The binder covers a mostly helical surface on 6-carboxy-5,6,7,8-tetrahydropterin synthase from Lactobacillus, where exposed hydrophobic side chains alternate with polar ones beside a strand and the end of the chain. It is a nanobody of 118 residues, numbered sequentially rather than by an antibody scheme. Every structure and binding outcome here comes from computation, not experiment.

Target sequence: MEKGRGSYKIISFLNAFTTFRMGNHIGSRNANTFEITCYIQTTKNFVTFSELEDAVNNVVRSLTDKDLNMLPKFANKDFSVEILTEYLAVMINNELFVNGNRLVKIEVAQSPTKIFCLDFE

Starting nanobody: QVQLQESGGGLVQAGGSLRLSCAASGSIFSSDPTGWYRQAPGKEREFVAAILIDGTDKYADSVKGRFTISRDNAKNTVYLQMNSLKPEDTAVYYCAVNSLFRSGRIYWGQGTQVTVSS

Structure prediction before any mutation:
């Protein structure tokens, strides 16, 4: 069995808004900075950090400065860091696939002390 | 667990066409990118085409305009239509699924040989 390759770590920051919900009422809108950490493995002999950064940031930019509660995946449901993390994982892994890369772990920090993690290994 | 089986390879003259099929024995989640890679002797496996979860098709530059990827969800099958084939398209073609939530790994088929003669 061949030994596994190391993982590449890409950190990105998502600036986005969330809107507090109380039943049917829309509460105050909050500005957030989420720290997104992706752990990526490649099937190639060589990969650049730039291609990995592009995959992650293409997804992050699609959400930047938006109200996350208004996105179709999150609309009419409670926003949660868990749901955001799952969405990011799916979309980032989709971007990685075309270059022979795969997401093996993702961490999304709602704040420096509140971090949700998905490990796919 | 997903098992993938490619078919439709063979020997073809330059300028000809082939259609590859990839049948999956397990469900493929809509969240799982699915596509084709190829490997020529002595070369690294390279990306050919994929269907992404947003419905977008992606192609390697070397095959754009000649190859078309498609999917029949009812049959759990992905196709690669290869037109205007060139000798440099000669390779073993692999179907691949990146099953993020099923185990976080890329599942590969056994491959099907495509040989393009001049």
């Amino acid at each position: 069995m061949e030994k596994g390759r190391g993982s590449y770590k890409i950190i990105s920051f998502l600036n986005a808004f969330t809107t507090f919900r109380m039943g049917n009422h829309i509460g105050s809108r909050n500005a957030n900075t989420f720290e997104i950490t992706c752990y990526i493995q490649t099937t190639k002999n060589f990969v650049t950090f730039s291609e990995l950064e592009d995959a992650v940031n293409n997804v992050v930019r699609s959400l930047t400065d938006k109200d996350l509660n208004m996105l179709p995946k999150f609309a009419n449901k409670d926003f949660s860091v868990e749901i955001l993390t799952e969405y990011l994982a799916v979309m980032i892994n989709n971007e990685l696939f075309v270059n022979g890369n795969r997401l093996v772990k993702i961490e999304v920090a709602q704040s420096p002390t509140k971090i949700f993690c998905l490990d796919f290994e | 667990q997903v098992q993938l089986q490619e078919s439709g390879g063979g020997l073809v003259q330059a300028g000809g066409s082939l259609r590859l099929s990839c049948a999956a024995s397990g469900s493929i989640f809509s969240s799982d990118p699915t596509g084709w890679y190829r490997q020529a002797p002595g070369k690294e496996r390279e990306f050919v085409a994929a269907i992404l979860i947003d419905g977008t098709d992606k192609y390697a530059d070397s095959v754009k305009g000649r190859f078309t990827i498609s999917r029949d969800n009812a049959k759990n099958t992905v196709y690669l239509q290869m037109n205007s084939l060139k000798p440099e398209d000669t390779a073993v073609y692999y179907c691949a699924v990146n099953s993020l939530f099923r185990s976080g790994r890329i599942y590969w088929g056994q491959g099907t040989q495509v040989t393009v003669s001049s």

Each trial makes one or more replacements in the baseline, the best design up to that point.

The first trial pairs T34M with F101V. The binder's Thr34 grazes target Phe97, while its Phe101 rests on target Val90 and Phe120. With these replacements, the binder is predicted to grip less well, and the baseline stands. No reliable pose emerges. Valine may be too short to stand in for the ring, but the methionine could also be responsible.

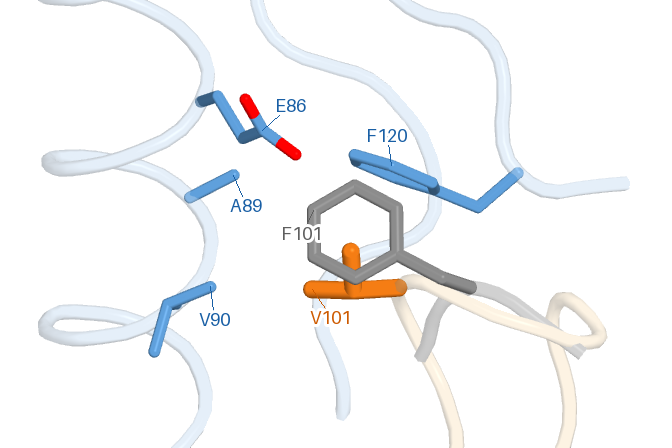
F101V laid onto the baseline pose near target Val90 and Phe120, with the old side chain gray, the new one orange and target residues blue. These views use one predicted model apiece and draw its polar contacts as dashes; the text goes by what most predictions agree on, which may be fewer bonds.

Consider P33N, in CDR1, where the proline lies against target Asn94 and Phe97. It is predicted to help binding and enters the baseline. Asn33 keeps the Phe97 contact and adds a hydrogen bond to Asn94, which proline's side chain cannot make. The amide seems to suit this partly polar spot, although binder Ile53 loses its backbone bond to the same Asn94.

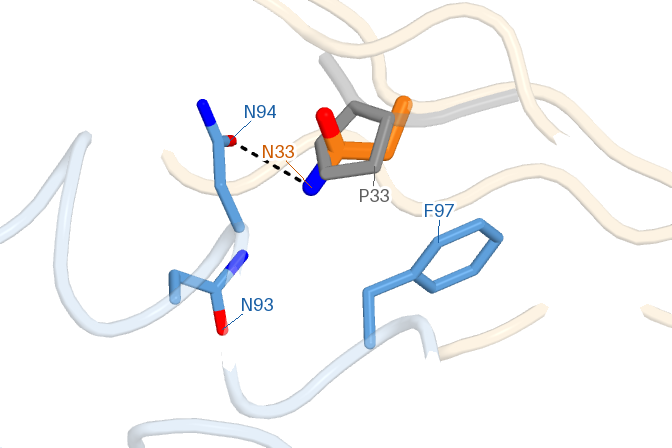
P33N beside target Asn93, Asn94 and Phe97.

The next trial combines N33S, R105S and I106F. Besides Asn33, it alters binder Arg105, which skims target Arg102, and Ile106, which lies on target Phe97 and Arg102. The variant is predicted to bind much less strongly and is dropped. Ser33 still bonds to Asn94, and Phe106 meets target Thr43, Phe97 and Gly100 but leaves Arg102. Binder Leu52 also slips off target Val98. No single cause stands out.

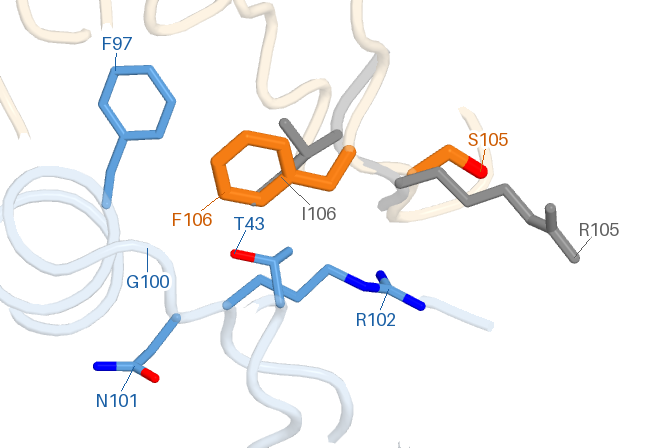
I106F and R105S near target Thr43, Phe97, Gly100 and Arg102.

N33F and G104Q alter the binder's partner for target Asn94 and a CDR3 glycine whose backbone bonds to target Arg102. Swapping them in is expected to leave a far weaker binder, so the baseline holds. Phe33 touches Asn94 without bonding to it, Gln104 finds no lasting partner, and the pose shifts. Bulk at either position may displace the nanobody.

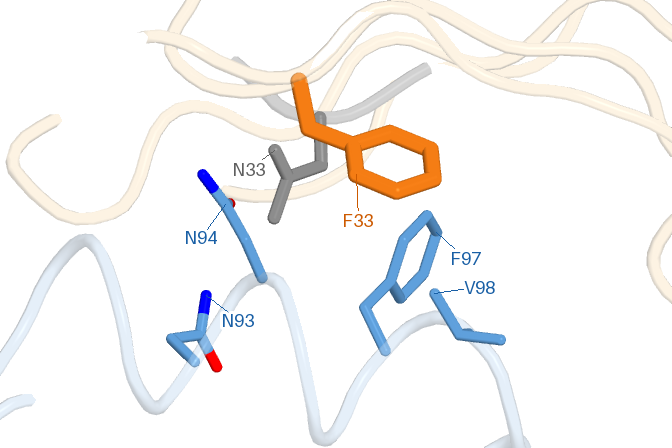
N33F against target Asn94 and Phe97.

F101L and S103T change the binder's ring on target Val90 and Phe120 and a serine that brushes Phe120. Introducing them lowers the predicted affinity, and neither is kept. Leu101 retains Val90 but loses Phe120, while Thr103 remains peripheral. The lost aromatic contact is the likelier cause, consistent with the earlier valine variant.

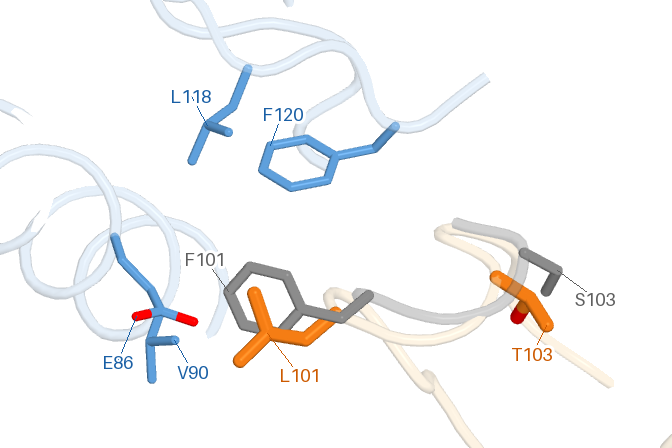
F101L and S103T near target Val90 and Phe120.

N33L, G35F and A50V all surround target Phe97, which binder Asn33 and Ala50 press against and Gly35 just reaches. With this trio, the modelled grip is far worse, and the baseline stays. The variant has no dependable pose. Added bulk may crowd the space that receives the target's ring, and leucine cannot bond to target Asn94.

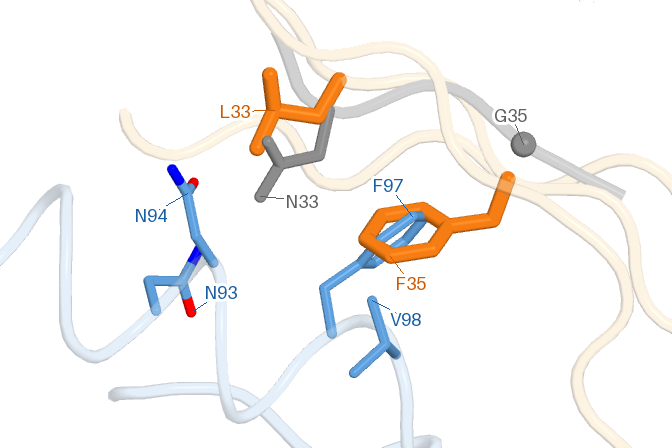
N33L and G35F laid onto the baseline pose near target Asn94, Phe97 and Val98.

G104I changes only the binder glycine whose backbone bonds to target Arg102. It is predicted to hurt binding badly and is discarded. Ile104 keeps that bond and even touches target Val104, Phe120 and Glu121, but binder Ile106 leaves Arg102. A bulky side chain here may disturb the loop's fit by more than its new contacts repay.

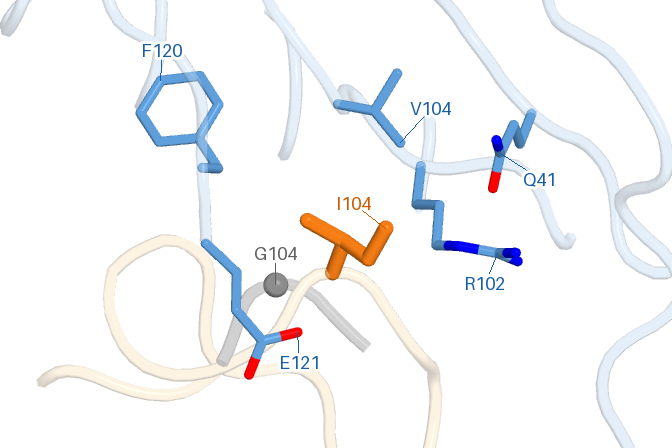
G104I among target Arg102, Val104, Phe120 and Glu121.

G35N puts a side chain on the binder glycine at the edge of target Phe97. The variant is expected to bind far less strongly, and Gly35 stays. As in the trial that placed phenylalanine here, no credible pose is found. Since polar and hydrophobic variants both fare poorly, the likely requirement is empty space.

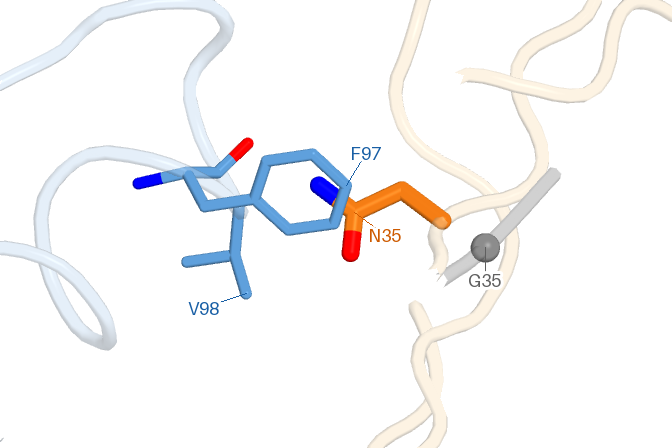
G35N laid onto the baseline pose beside target Phe97 and Val98.

L52M, G104V and R105Q come together. Binder Leu52 rests on target Asn94 and Val98, while Gly104 bonds to target Arg102 and Arg105 grazes it. Swapping in all three is predicted to leave a much weaker binder, and none is retained. Met52 adds contact with target Phe97, but binder Ile106 again leaves Arg102. The resemblance to G104I makes the branched valine the main suspect.

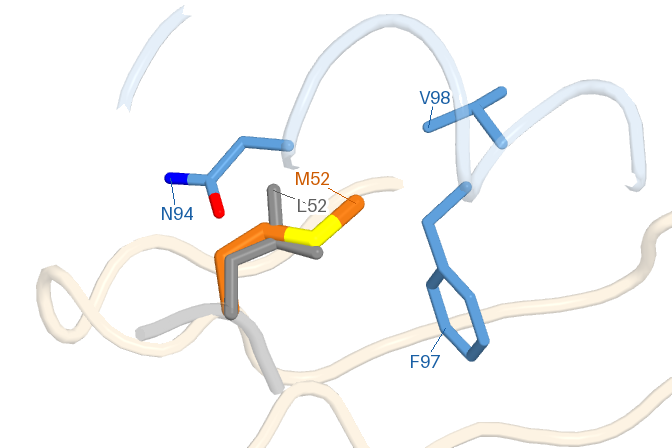
L52M against target Asn94, Phe97 and Val98.

N33T exchanges the binder amide that bonds to target Asn94 and touches Phe97 for a hydroxyl. Introducing it sharply decreases the computed affinity, so Asn33 remains. Thr33 preserves both interactions, though binder Leu52 loses target Val98, as it does in the serine variant. The contacts explain little of so large a drop, but a hydrogen bond alone is evidently not enough.

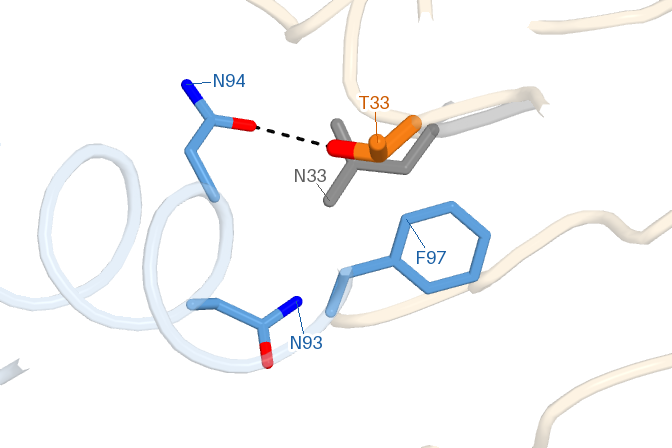
N33T beside target Asn94 and Phe97.

N98Q and G104S both lie in CDR3. Binder Asn98 bonds to target Asn93 and touches Phe97, and Gly104 holds target Arg102 through its backbone. With this pair, the binder is predicted to grip better, and both join the baseline. Gln98 keeps the same partners. Ser104 hydrogen-bonds to Arg102 and to the backbone of target Leu103, and pairs backbone to backbone with target Phe120. A small hydroxyl plausibly suits this exposed backbone, though the credit cannot be divided between the replacements.

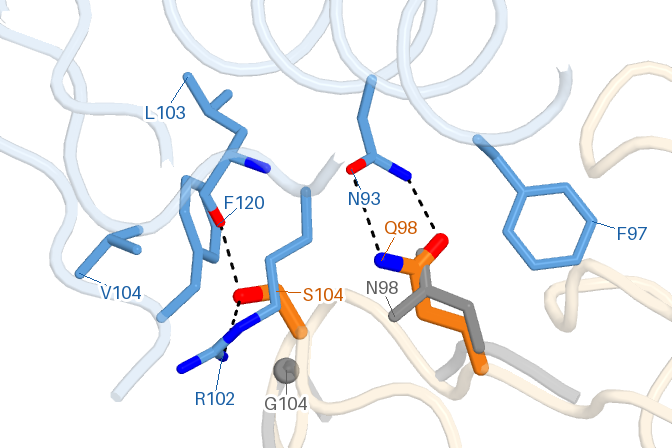
G104S and N98Q with target Asn93, Phe97, Arg102, Leu103 and Phe120.

Now take I106R, at a binder isoleucine resting on target Phe97. It is expected to hurt binding and is set aside. Arg106 bonds to the backbone of target Phe97 and Asn101, but binder Tyr37 loses its hold on target Gly100. The arginine may merely trade one interaction for another while bringing positive charge near target Arg102.

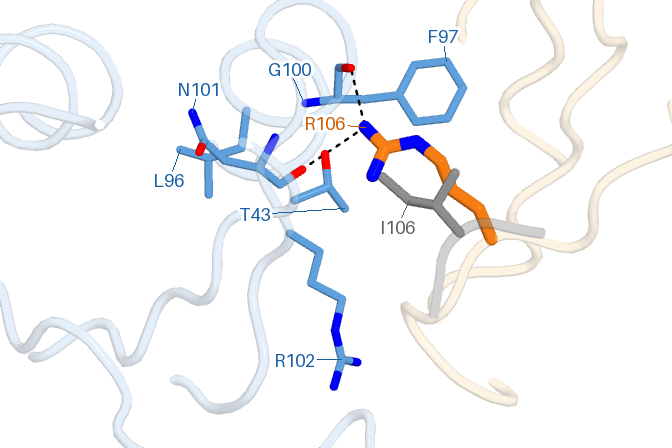
I106R near target Phe97, Gly100, Asn101 and Arg102.

G55V, K58R and F101W span CDR2 and CDR3. Binder Gly55 has no stable contact, Lys58 lies on target Val98, and Phe101 now touches target Glu86, Val90 and Phe120. The variant is predicted to bind more strongly and becomes the baseline. Val55 reaches target Met91, Arg58 adds a salt bridge to target Glu95, and the larger ring of Trp101 extends to target Leu118. Binder Ile53 also regains its bond to target Asn94, though Tyr37 leaves target Gly100. Any of the three could contribute.

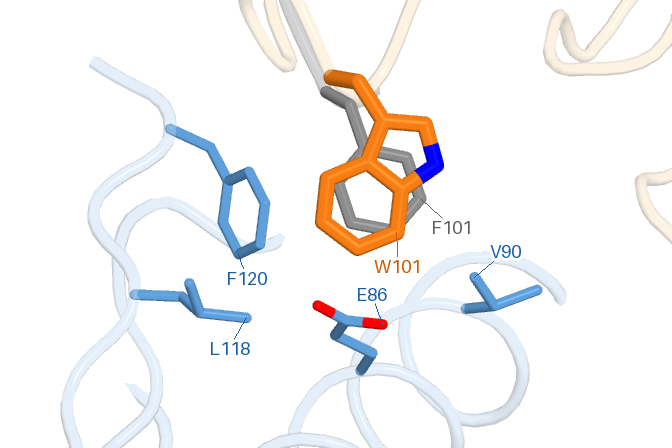
F101W with target Glu86, Val90, Leu118 and Phe120.

I53T, R58N and S103P follow. Binder Ile53 touches target Val90 and bonds to Asn94, Arg58 pairs with target Glu95, and Ser103 skims target Arg102 and Phe120. Swapping in this set is predicted to leave a far weaker binder, and the baseline holds. Thr53 keeps its partners, but the short, neutral Asn58 loses the salt bridge and nearly leaves target Val98. Pro103 meets target Glu121 and may also constrain the loop unfavorably.

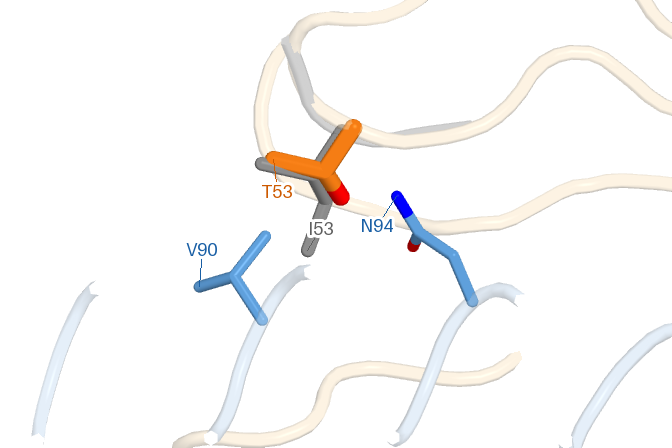
I53T beside target Val90 and Asn94.

S104A and I106V trim the binder serine bonded to target Arg102, Leu103 and Phe120 and the isoleucine on target Phe97. Introducing them reduces the modelled affinity, so both are dropped. Val106 still touches Phe97, whereas Ala104 retains only a backbone bond to Arg102. This suggests that the serine's hydroxyl matters as well as its small size.

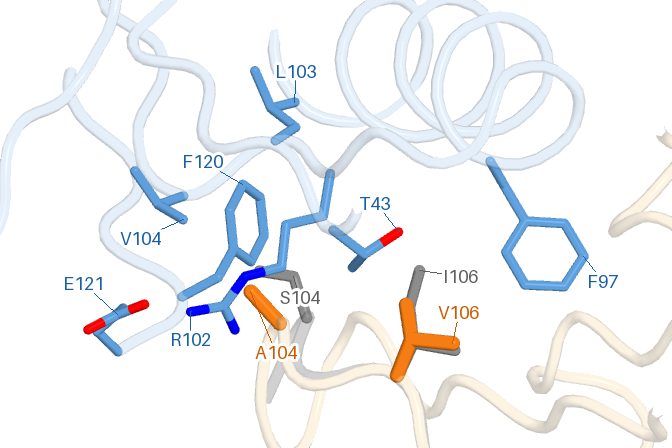
S104A and I106V near target Phe97, Arg102, Leu103 and Phe120.

I53L and S103N alter the binder residue against target Val90 and Asn94 and the serine at the fringe of target Arg102 and Phe120. With them, the predicted grip is about the same, and the baseline is retained. Leu53 reproduces the isoleucine's contacts. Asn103 gains a backbone bond to Arg102 while binder Ser104 loses its bond to Phe120, so gains and losses may cancel.

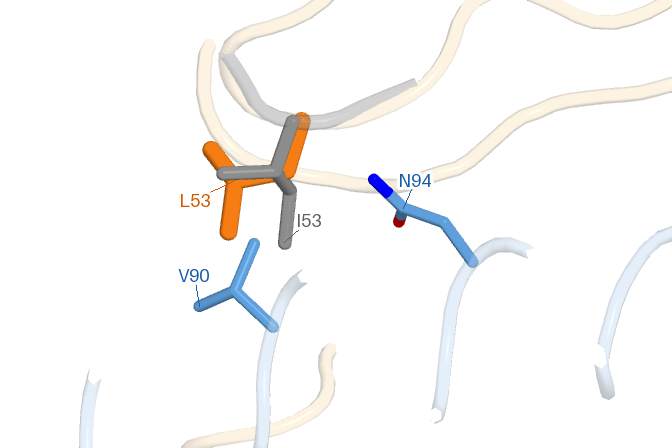
I53L beside target Val90 and Asn94.

Consider N33V, R58K and S104L, at binder residues that bond to target Asn94, Glu95 and the stretch around Arg102, respectively. Together they are predicted to hurt binding severely and are discarded. Val33 cannot bond to Asn94, and Lys58 makes no salt bridge. Leu104 touches target Asn93, Leu103 and Phe120 but keeps only a backbone bond to Arg102. Hydrophobic contact seems a poor substitute for these polar links.

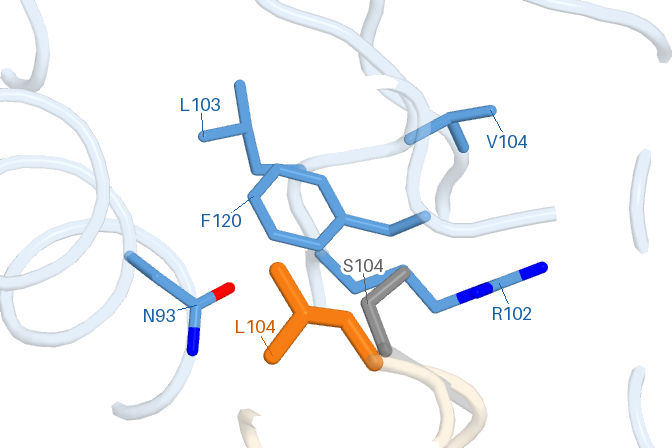
S104L among target Asn93, Arg102, Leu103 and Phe120.

T34G, D54S and R58K change two marginal binder residues, Thr34 near target Phe97 and Asp54 near target Lys73, Val90 and Met91, along with the arginine on target Glu95 and Val98. The variant is expected to bind much less strongly and is not adopted. Lys58 keeps the charge but loses the bridge and most of its Val98 contact, and Ser54 has no steady partner. Arginine's longer reach may matter, although glycine could also loosen CDR1.

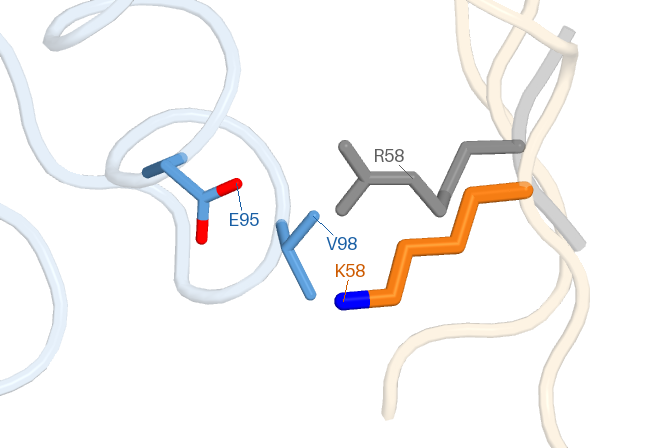
R58K near target Glu95 and Val98.

I28T, T34N and I53L involve binder Ile28, which stays clear of the target, Thr34, which grazes target Phe97, and Ile53, on target Val90 and Asn94. Swapping them in is expected to leave an about equally good binder, and the baseline stays. Each new residue behaves like the old one, and the few contacts gained elsewhere bring no clear benefit. These positions appear to tolerate modest change.

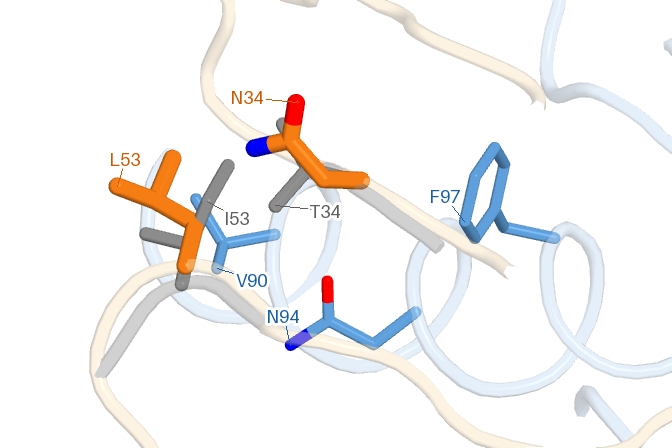
I53L and T34N near target Val90, Asn94 and Phe97.

The best design overall carries P33N, G55V, K58R, N98Q, F101W and G104S. It is predicted to bind far better than the starting nanobody, with a confidently modelled interface.

Final nanobody: QVQLQESGGGLVQAGGSLRLSCAASGSIFSSDNTGWYRQAPGKEREFVAAILIDVTDRYADSVKGRFTISRDNAKNTVYLQMNSLKPEDTAVYYCAVQSLWRSSRIYWGQGTQVTVSS

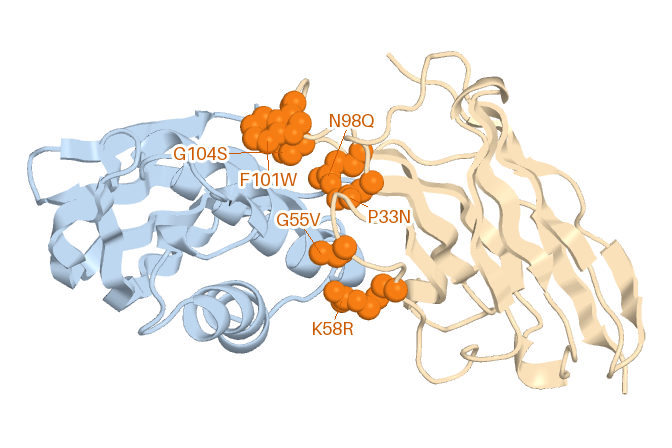
The whole final complex, with the target pale blue, the binder pale orange and the side chains that differ from the start as orange spheres.

The predictions favor a binder that surrounds target Phe97 without crowding it. Binder residues 33, 52, 96, 98 and 106 line the ring, with glycine leaving room at 35. Asparagine at 33 and glutamine at 98 bond to target Asn94 and Asn93, and only the asparagine's benefit is seen in isolation. Binder Phe47 and Leu52 cover target Val98, while isoleucine or leucine at 53 and valine at 55 meet target Val90 and Met91.

The favored design also has arginine at 58 for target Glu95, and a large aromatic at 101 beside Leu100 for the patch formed by target Val90, Leu118 and Phe120. At 104 it has a small, hydrogen-bonding serine for target Arg102 and the nearby backbone. The predictions argue against bulk at binder positions 35 and 104, threonine at 33 and arginine at 106. Less directly, they disfavor shrinking the ring at 101 or giving up the arginine at 58.